Scientist: The target is a LuxR family transcriptional regulator from Chloroflexota: MHEGQLSPRERDVARLVAGGMTNAEIARLLGLSASTVKHYVGSAIRKAGVSNRVALAIRLRSEESGFLTHCD

The starting nanobody, numbered sequentially along its chain, is: QVQLVESGGGLVQAGGSLRLSCAASGFFFSPLLMGWYRQAPGKQRELVAAILLFLGTEYADFVKGRFTISRGNAKNTVYLQMNSLSVEDTAVYYCATATYISGSGVTGIYWGQGTQVTVSS

This is the structural model for those sequences.
């Protein structure tokens, strides 16, 4: 998967999804509507070539393993 | 356990400026989001400005170039420079971060206690 194919907004939204946040929570944090967040999540799923939101989260968490190991 | 401490609030006359600071403590790495939110009496908490990991800085439409969010050099500190303040900016201002909770792989949302900004005419 090439995360670089995601737009900056899609990457930020996808990372929040991977962190376990709901679309409603993301919408409130980013000042967006829930439907707009759903659109970005759907676009990220399609561009990542995965089947659903859970698969997106798993893919992105595997790419973030270095991030978590740097947390101490 | 991330802790956020805001400072810099207070009373200011319309047209004036304030600089809010938010210091994060506990532990840290590149957060997914650091931002400022505000809540006026009887209103919902709303985004003011945020620094996102990939998109960079975002501002609410009502900011209209008057506020600037920035990060401190090599610090877990975020600032909000607020210029040309009006009475409508009166609110409690909150700092927030979204970051991974150590050892869990789950993102936590952490909020500061808030700092009052009061703009008098």
């Amino acid at each position: 998967m090439h995360e670089g194919q995601l737009s900056p907004r899609e990457r930020d939204v996808a990372r929040l999804v991977a962190g376990g946040m709901t679309n409603a929570e993301i919408a409130r944090l980013l000042g967006l509507s829930a439907s707009t967040v759903k659109h970005y999540v759907g676009s990220a799923i399609r561009k990542a070539g995965v089947s659903n939101r859970v698969a997106l989260a798993i893919r992105l968490r595997s790419e973030e393993s270095g991030f978590l190991t740097h947390c101490d | 356990q991330v802790q956020l401490v805001e400072s810099g609030g207070g009373l200011v006359q319309a047209g004036g400026s304030l600089r809010l600071s938010c210091a994060a403590s506990g532990f840290f790495f590149s957060p997914l989001l650091m931002g400022w939110y505000r809540q006026a009496p009887g209103k919902q908490r709303e985004l003011v400005a945020a620094i996102l990991l990939f998109l960079g800085t975002e501002y609410a439409d009502f900011v209209k170039g008057r506020f600037t969010i920035s990060r401190g050099n090599a610090k877990n500190t975020v600032y909000l420079q607020m210029n040309s303040l009006s009475v409508e900016d009166t609110a409690v201002y909150y700092c927030a971060t979204a970051t991974y909770i150590s050892g869990s792989g789950v993102t936590g949302i952490y909020w500061g206690q808030g700092t009052q900004v009061t703009v008098s005419s």

Colleague: Every structure here, and every gain, loss or neutral effect, is computed rather than measured.

Scientist: What does I109Y do in the binder's CDR3?

Colleague: Predicted affinity decreases. Ile109 lies against the target's Met21 and Leu29, a hydrophobic pair suited to an aliphatic side chain. Tyrosine may be too large or polar there, but the mutant cannot be placed reliably, so that is only a guess. The starting design remains our template.

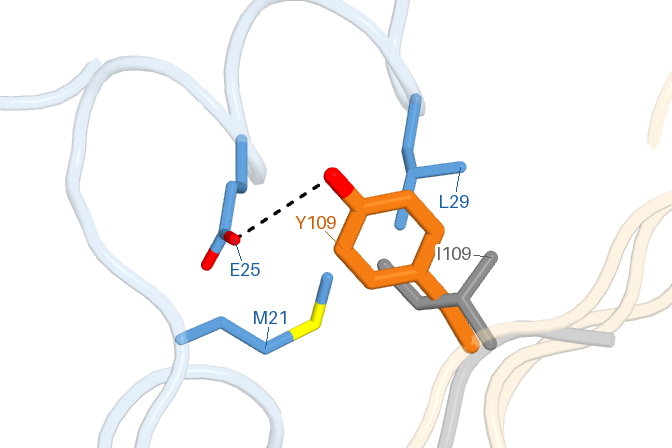
I109Y beside target Met21, Glu25 and Leu29, with the old side chain gray, the new one orange and target residues blue. The close-ups each come from a single predicted structure, whose polar contacts are dashed; the discussion ignores those that don't recur across predictions.

Scientist: And G105F, in the same loop?

Colleague: It is predicted to stabilize the complex, and this mutant becomes the template. Glycine only grazes the target's Ala18, Gly19 and Arg61, whereas phenylalanine rests against Arg61, Ser65 and Leu68. The ring plausibly covers surface that glycine cannot reach.

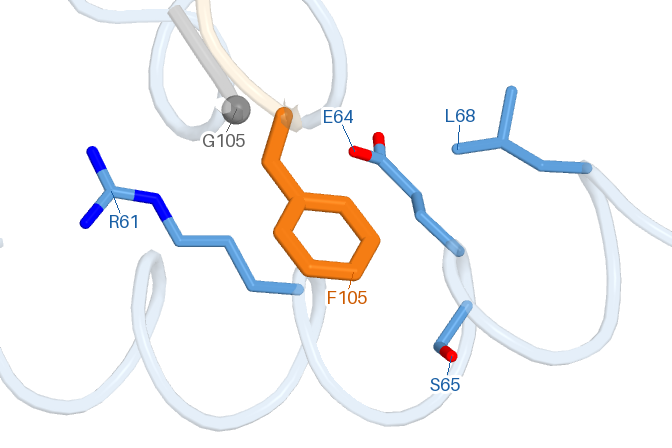
G105F with target Arg61, Glu64, Ser65 and Leu68.

Scientist: What about V106R, next door?

Colleague: Predicted affinity increases, so Arg106 is carried forward. Valine skims the target's Gly19, and arginine skims Gly19 and Gly20, while the binder's Phe105 loses its contact with target Leu68. These contacts don't explain the gain. Perhaps a polar residue suits this edge of the interface better.

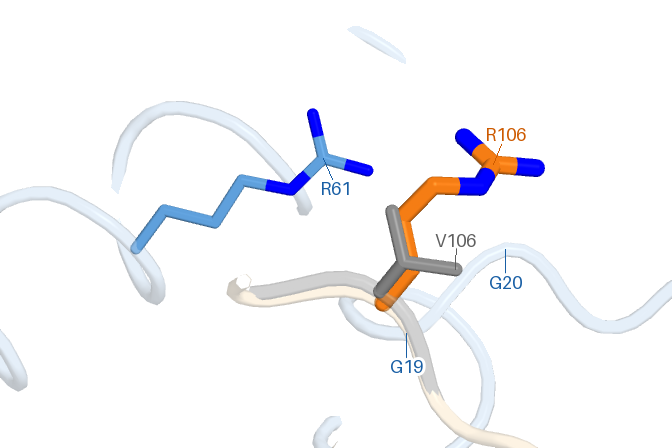
V106R near target Gly19, Gly20 and Arg61.

Scientist: What happens if F105G now restores the glycine?

Colleague: Predicted affinity is about the same. The ring's packing against target Arg61 gives way to glancing contacts with Ala18, Gly19 and Arg61. Phenylalanine's earlier advantage seems to depend on its neighbor, possibly because it no longer reaches target Leu68 once Arg106 is present. The template keeps Phe105.

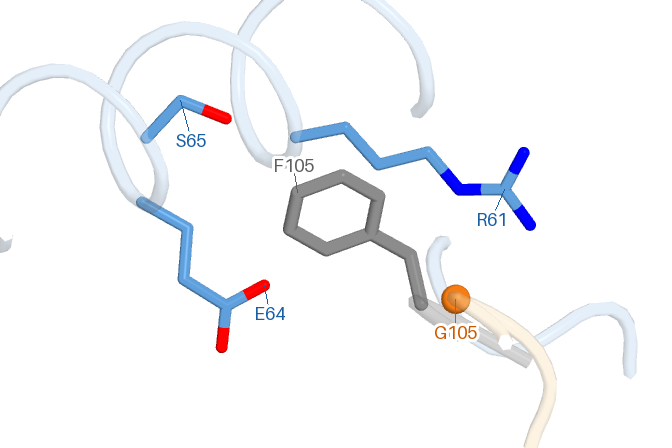
F105G with target Arg61, Glu64 and Ser65.

Scientist: And a charge there, with F105R?

Colleague: The predicted effect is neutral, and the template stays. Like phenylalanine, the new arginine leans on the target's Arg61, though it brings two positive charges close together. Any repulsion may be screened by solvent or offset by the packing.

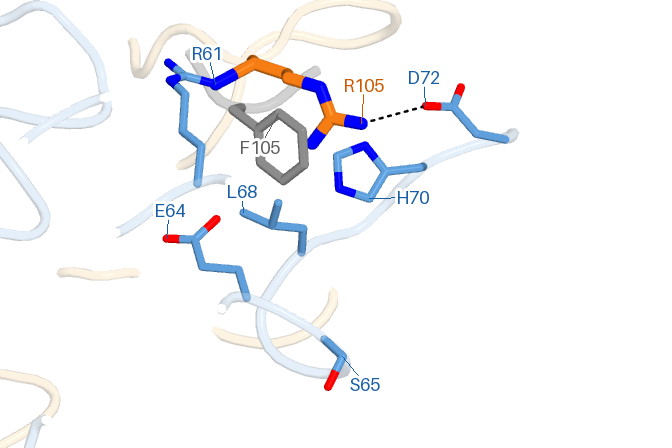
F105R among target residues including Arg61, Glu64, Ser65 and Leu68.

Scientist: How does Y100R fare, elsewhere in CDR3?

Colleague: This mutation is predicted to stabilize the complex. In the template, Tyr100 forms a hydrogen bond with the target's Glu64, and arginine replaces that with a salt bridge. Pairing the carboxylate with a positive charge probably accounts for the gain. Arg100 joins the template.

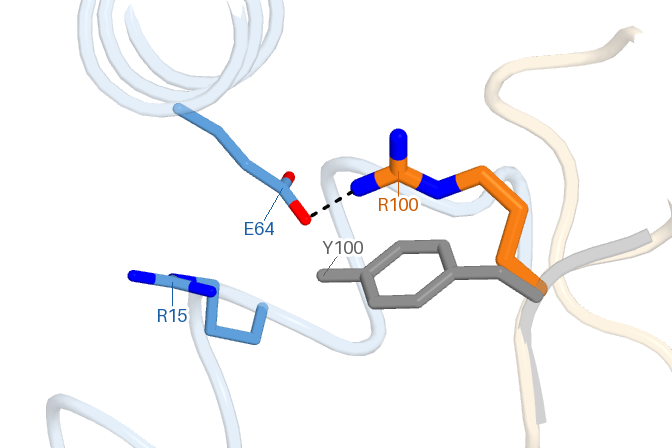
Y100R with target Arg15 and Glu64.

Scientist: Back at binder position 106, what does R106T do?

Colleague: It leaves predicted affinity essentially unchanged. Threonine brushes the target's Gly19, while arginine brushes Gly20 as well. Neither length nor positive charge appears necessary, and since threonine resembles valine in shape, polarity may be what matters. Arg106 stays.

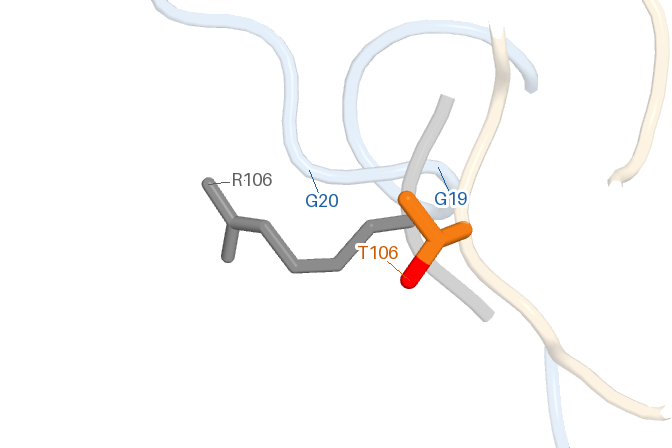
R106T beside target Gly19 and Gly20.

Scientist: What about L32V in CDR1?

Colleague: The complex is predicted to be about as stable as before. Leucine sits against the target's Arg15 and Leu16, and valine against Asp12 and Leu16. Both offer a hydrophobic surface to Leu16 on that helix, which may be enough. The template retains Leu32.

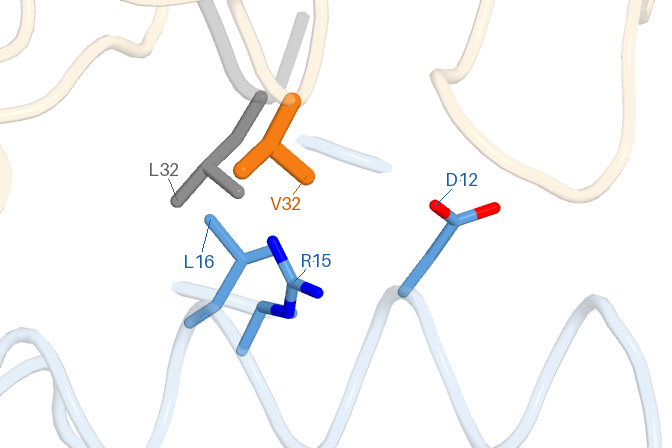
L32V with target Asp12, Arg15 and Leu16.

Scientist: And F54T in CDR2?

Colleague: Predicted affinity decreases sharply. Phe54 spreads across the target's Pro8, Arg11, Asp12 and Arg15, and its backbone hydrogen-bonds to Asp12. Threonine still meets Pro8 and hydrogen-bonds to Asp12, but misses both arginines. The binder's Leu55 also loses its packing against Pro8 and its backbone bond to Asp12, and Arg100 loses its salt bridge to target Glu64. The ring seems to help seat the whole binder, and it stays.

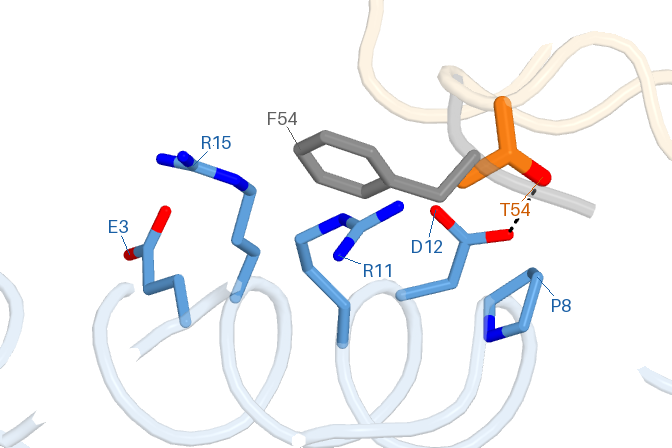
F54T with target Glu3, Pro8, Arg11, Asp12 and Arg15.

Scientist: What does A98W do, near the base of CDR3?

Colleague: It is predicted to destabilize the complex severely, so Ala98 remains. Alanine makes only faint contact with the target's Leu16 and Leu29. The mutant has no trustworthy modelled arrangement to inspect, but a reasonable inference is that the space is too small for an indole ring.

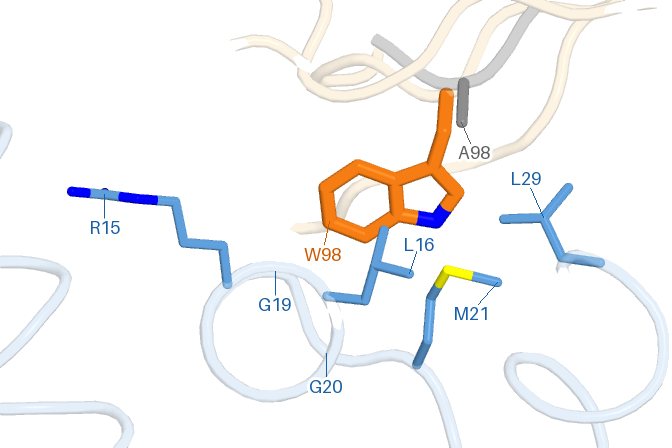
A98W among target residues including Leu16, Met21 and Leu29.

Scientist: How about L52F in CDR2?

Colleague: There is a decrease in predicted affinity. Either side chain contacts the target's Leu30, and the mutant even adds a contact between binder Phe29 and target Leu68. The contacts leave the loss unexplained, although a rigid ring may fit less comfortably than leucine. Leu52 is kept.

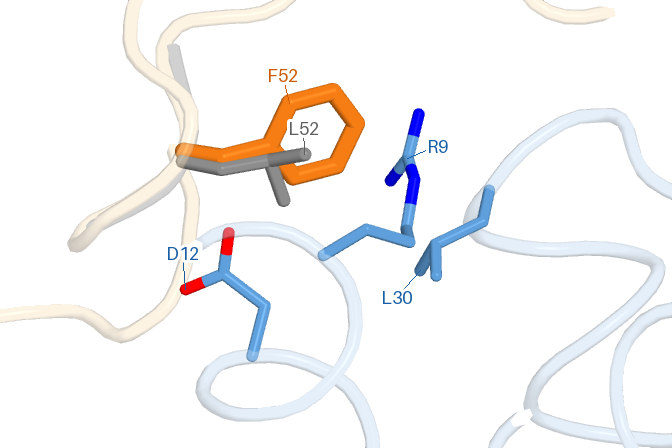
L52F near target Arg9, Asp12 and Leu30.

Scientist: And L33I in CDR1?

Colleague: That is predicted to destabilize the complex, and the template is unchanged. Leucine rests on the target's Leu29. Isoleucine reaches Leu16 too, and the binder's Thr107 gains contact with target Met21. Added contacts evidently don't guarantee a better fit, and branching nearer the backbone might be awkward here.

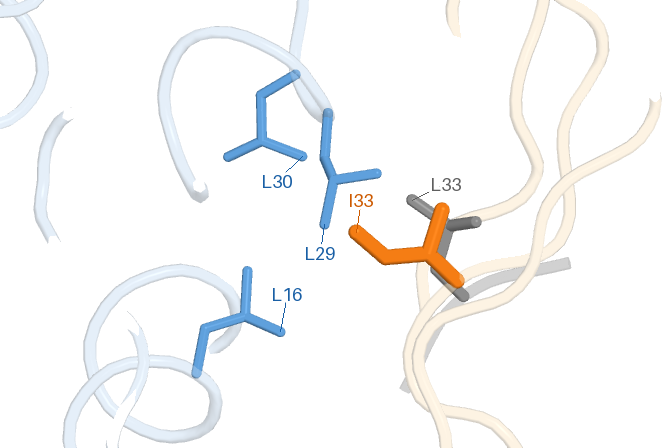
L33I with target Leu16, Leu29 and Leu30.

Scientist: What happens with R106G in CDR3?

Colleague: Predicted affinity decreases, so Arg106 stays. Glycine keeps a light touch on the target's Gly19 and loses Gly20, but so does threonine, which is tolerated. The cause may therefore lie within the binder, where glycine could make the loop too flexible.

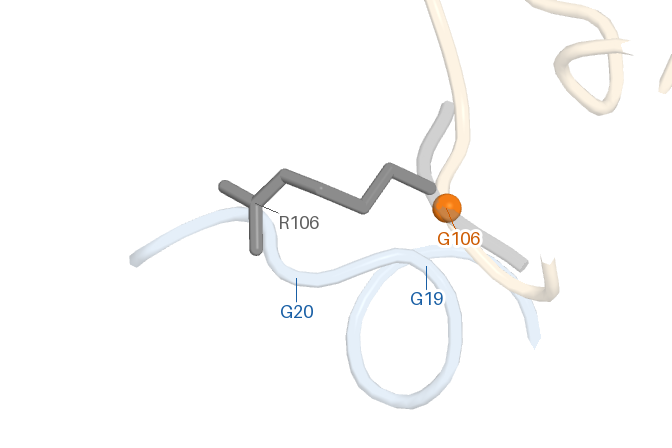
R106G beside target Gly19 and Gly20.

Scientist: And F105S?

Colleague: Predicted affinity holds steady. Phenylalanine lies against the target's Arg61 and Ser65 in this template, while serine contacts only Arg61. Together with the glycine and arginine mutants, this suggests a permissive position once Arg106 is in place. Phe105 remains.

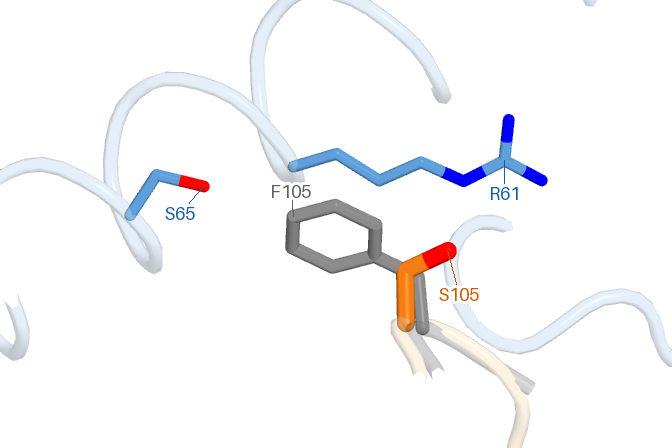
F105S with target Arg61 and Ser65.

Scientist: What does L33Y do in CDR1?

Colleague: A large destabilization is predicted. Tyrosine keeps leucine's contact with the target's Leu29, hydrogen-bonds to that residue's backbone and reaches Leu30. Elsewhere, binder Leu52 gains contact with target Asp12, while binder Leu32 loses target Arg15. The contacts alone don't account for so large a drop. Since isoleucine also does worse, leucine's particular shape probably matters, and the template keeps it.

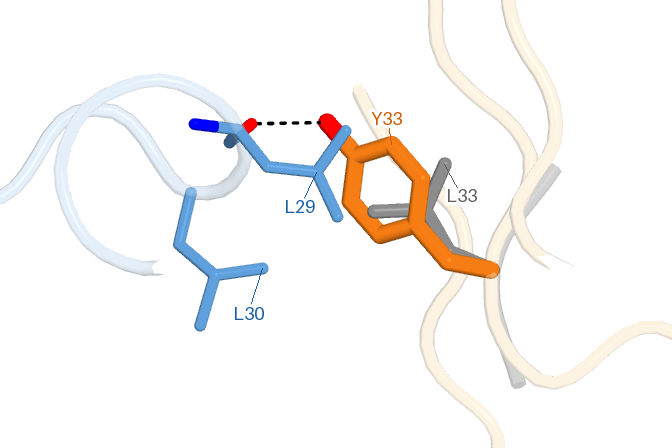
L33Y beside target Leu29 and Leu30.

Scientist: How does I109L fare in CDR3?

Colleague: No real change in affinity is predicted. Isoleucine contacts the target's Met21 and Leu29, and leucine only Leu29. An aliphatic residue of similar size seems sufficient, in contrast to tyrosine. Ile109 stays.

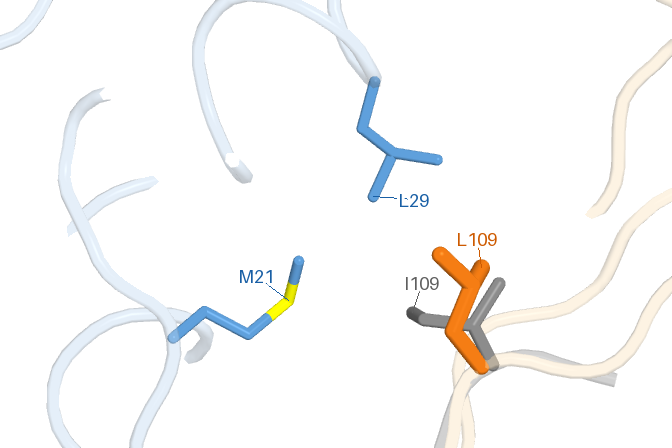
I109L with target Met21 and Leu29.

Scientist: Which design comes out best overall?

Colleague: The G105F/V106R/Y100R mutant. Its predicted affinity is far higher than the starting design's, though its interface is modelled with only moderate confidence. Its sequence is: QVQLVESGGGLVQAGGSLRLSCAASGFFFSPLLMGWYRQAPGKQRELVAAILLFLGTEYADFVKGRFTISRGNAKNTVYLQMNSLSVEDTAVYYCATATRISGSFRTGIYWGQGTQVTVSS

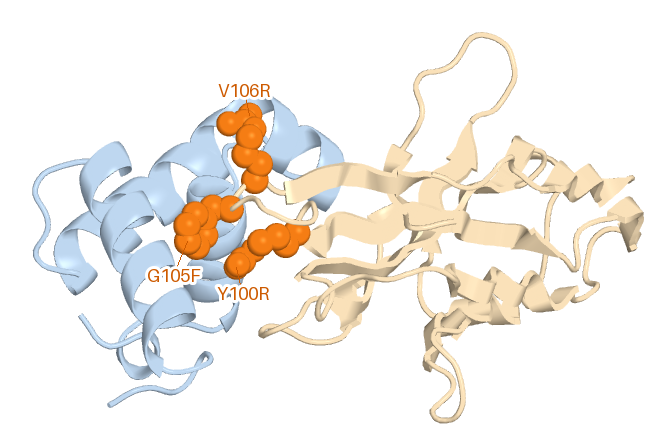
The whole final complex, with the target pale blue, the binder pale orange and the side chains changed by G105F/V106R/Y100R as orange spheres.

Scientist: So what does this target want from a binder?

Colleague: The predictions favor an aromatic ring at binder position 54, lying along the target helix from Pro8 to Arg15, with the backbones of Phe54 and Leu55 hydrogen-bonded to target Asp12. The target's hydrophobic Leu16, Met21, Leu29 and Leu30 are best met by aliphatic residues: leucine at binder positions 33 and 52, leucine or valine at 32, and isoleucine or leucine at 109. Arginine is favored at 100, opposite target Glu64, and arginine or threonine at 106. With Arg106 present, position 105 accepts every residue tried.

Other modelled contacts are untested by mutation. Binder Glu58 forms a salt bridge with target Arg9, binder Tyr37 and Thr107 hydrogen-bond to the target backbone at Leu29 and Gly19, respectively, and framework Leu47 lies against target Leu30 and Gly31.

The predictions argue most strongly against threonine at binder position 54, tryptophan in place of the small Ala98, and tyrosine at 33. They also disfavor isoleucine at 33, phenylalanine at 52, tyrosine at 109, and glycine or valine at 106. Across the hydrophobic patch, they favor well-matched aliphatic shapes over added aromatic bulk.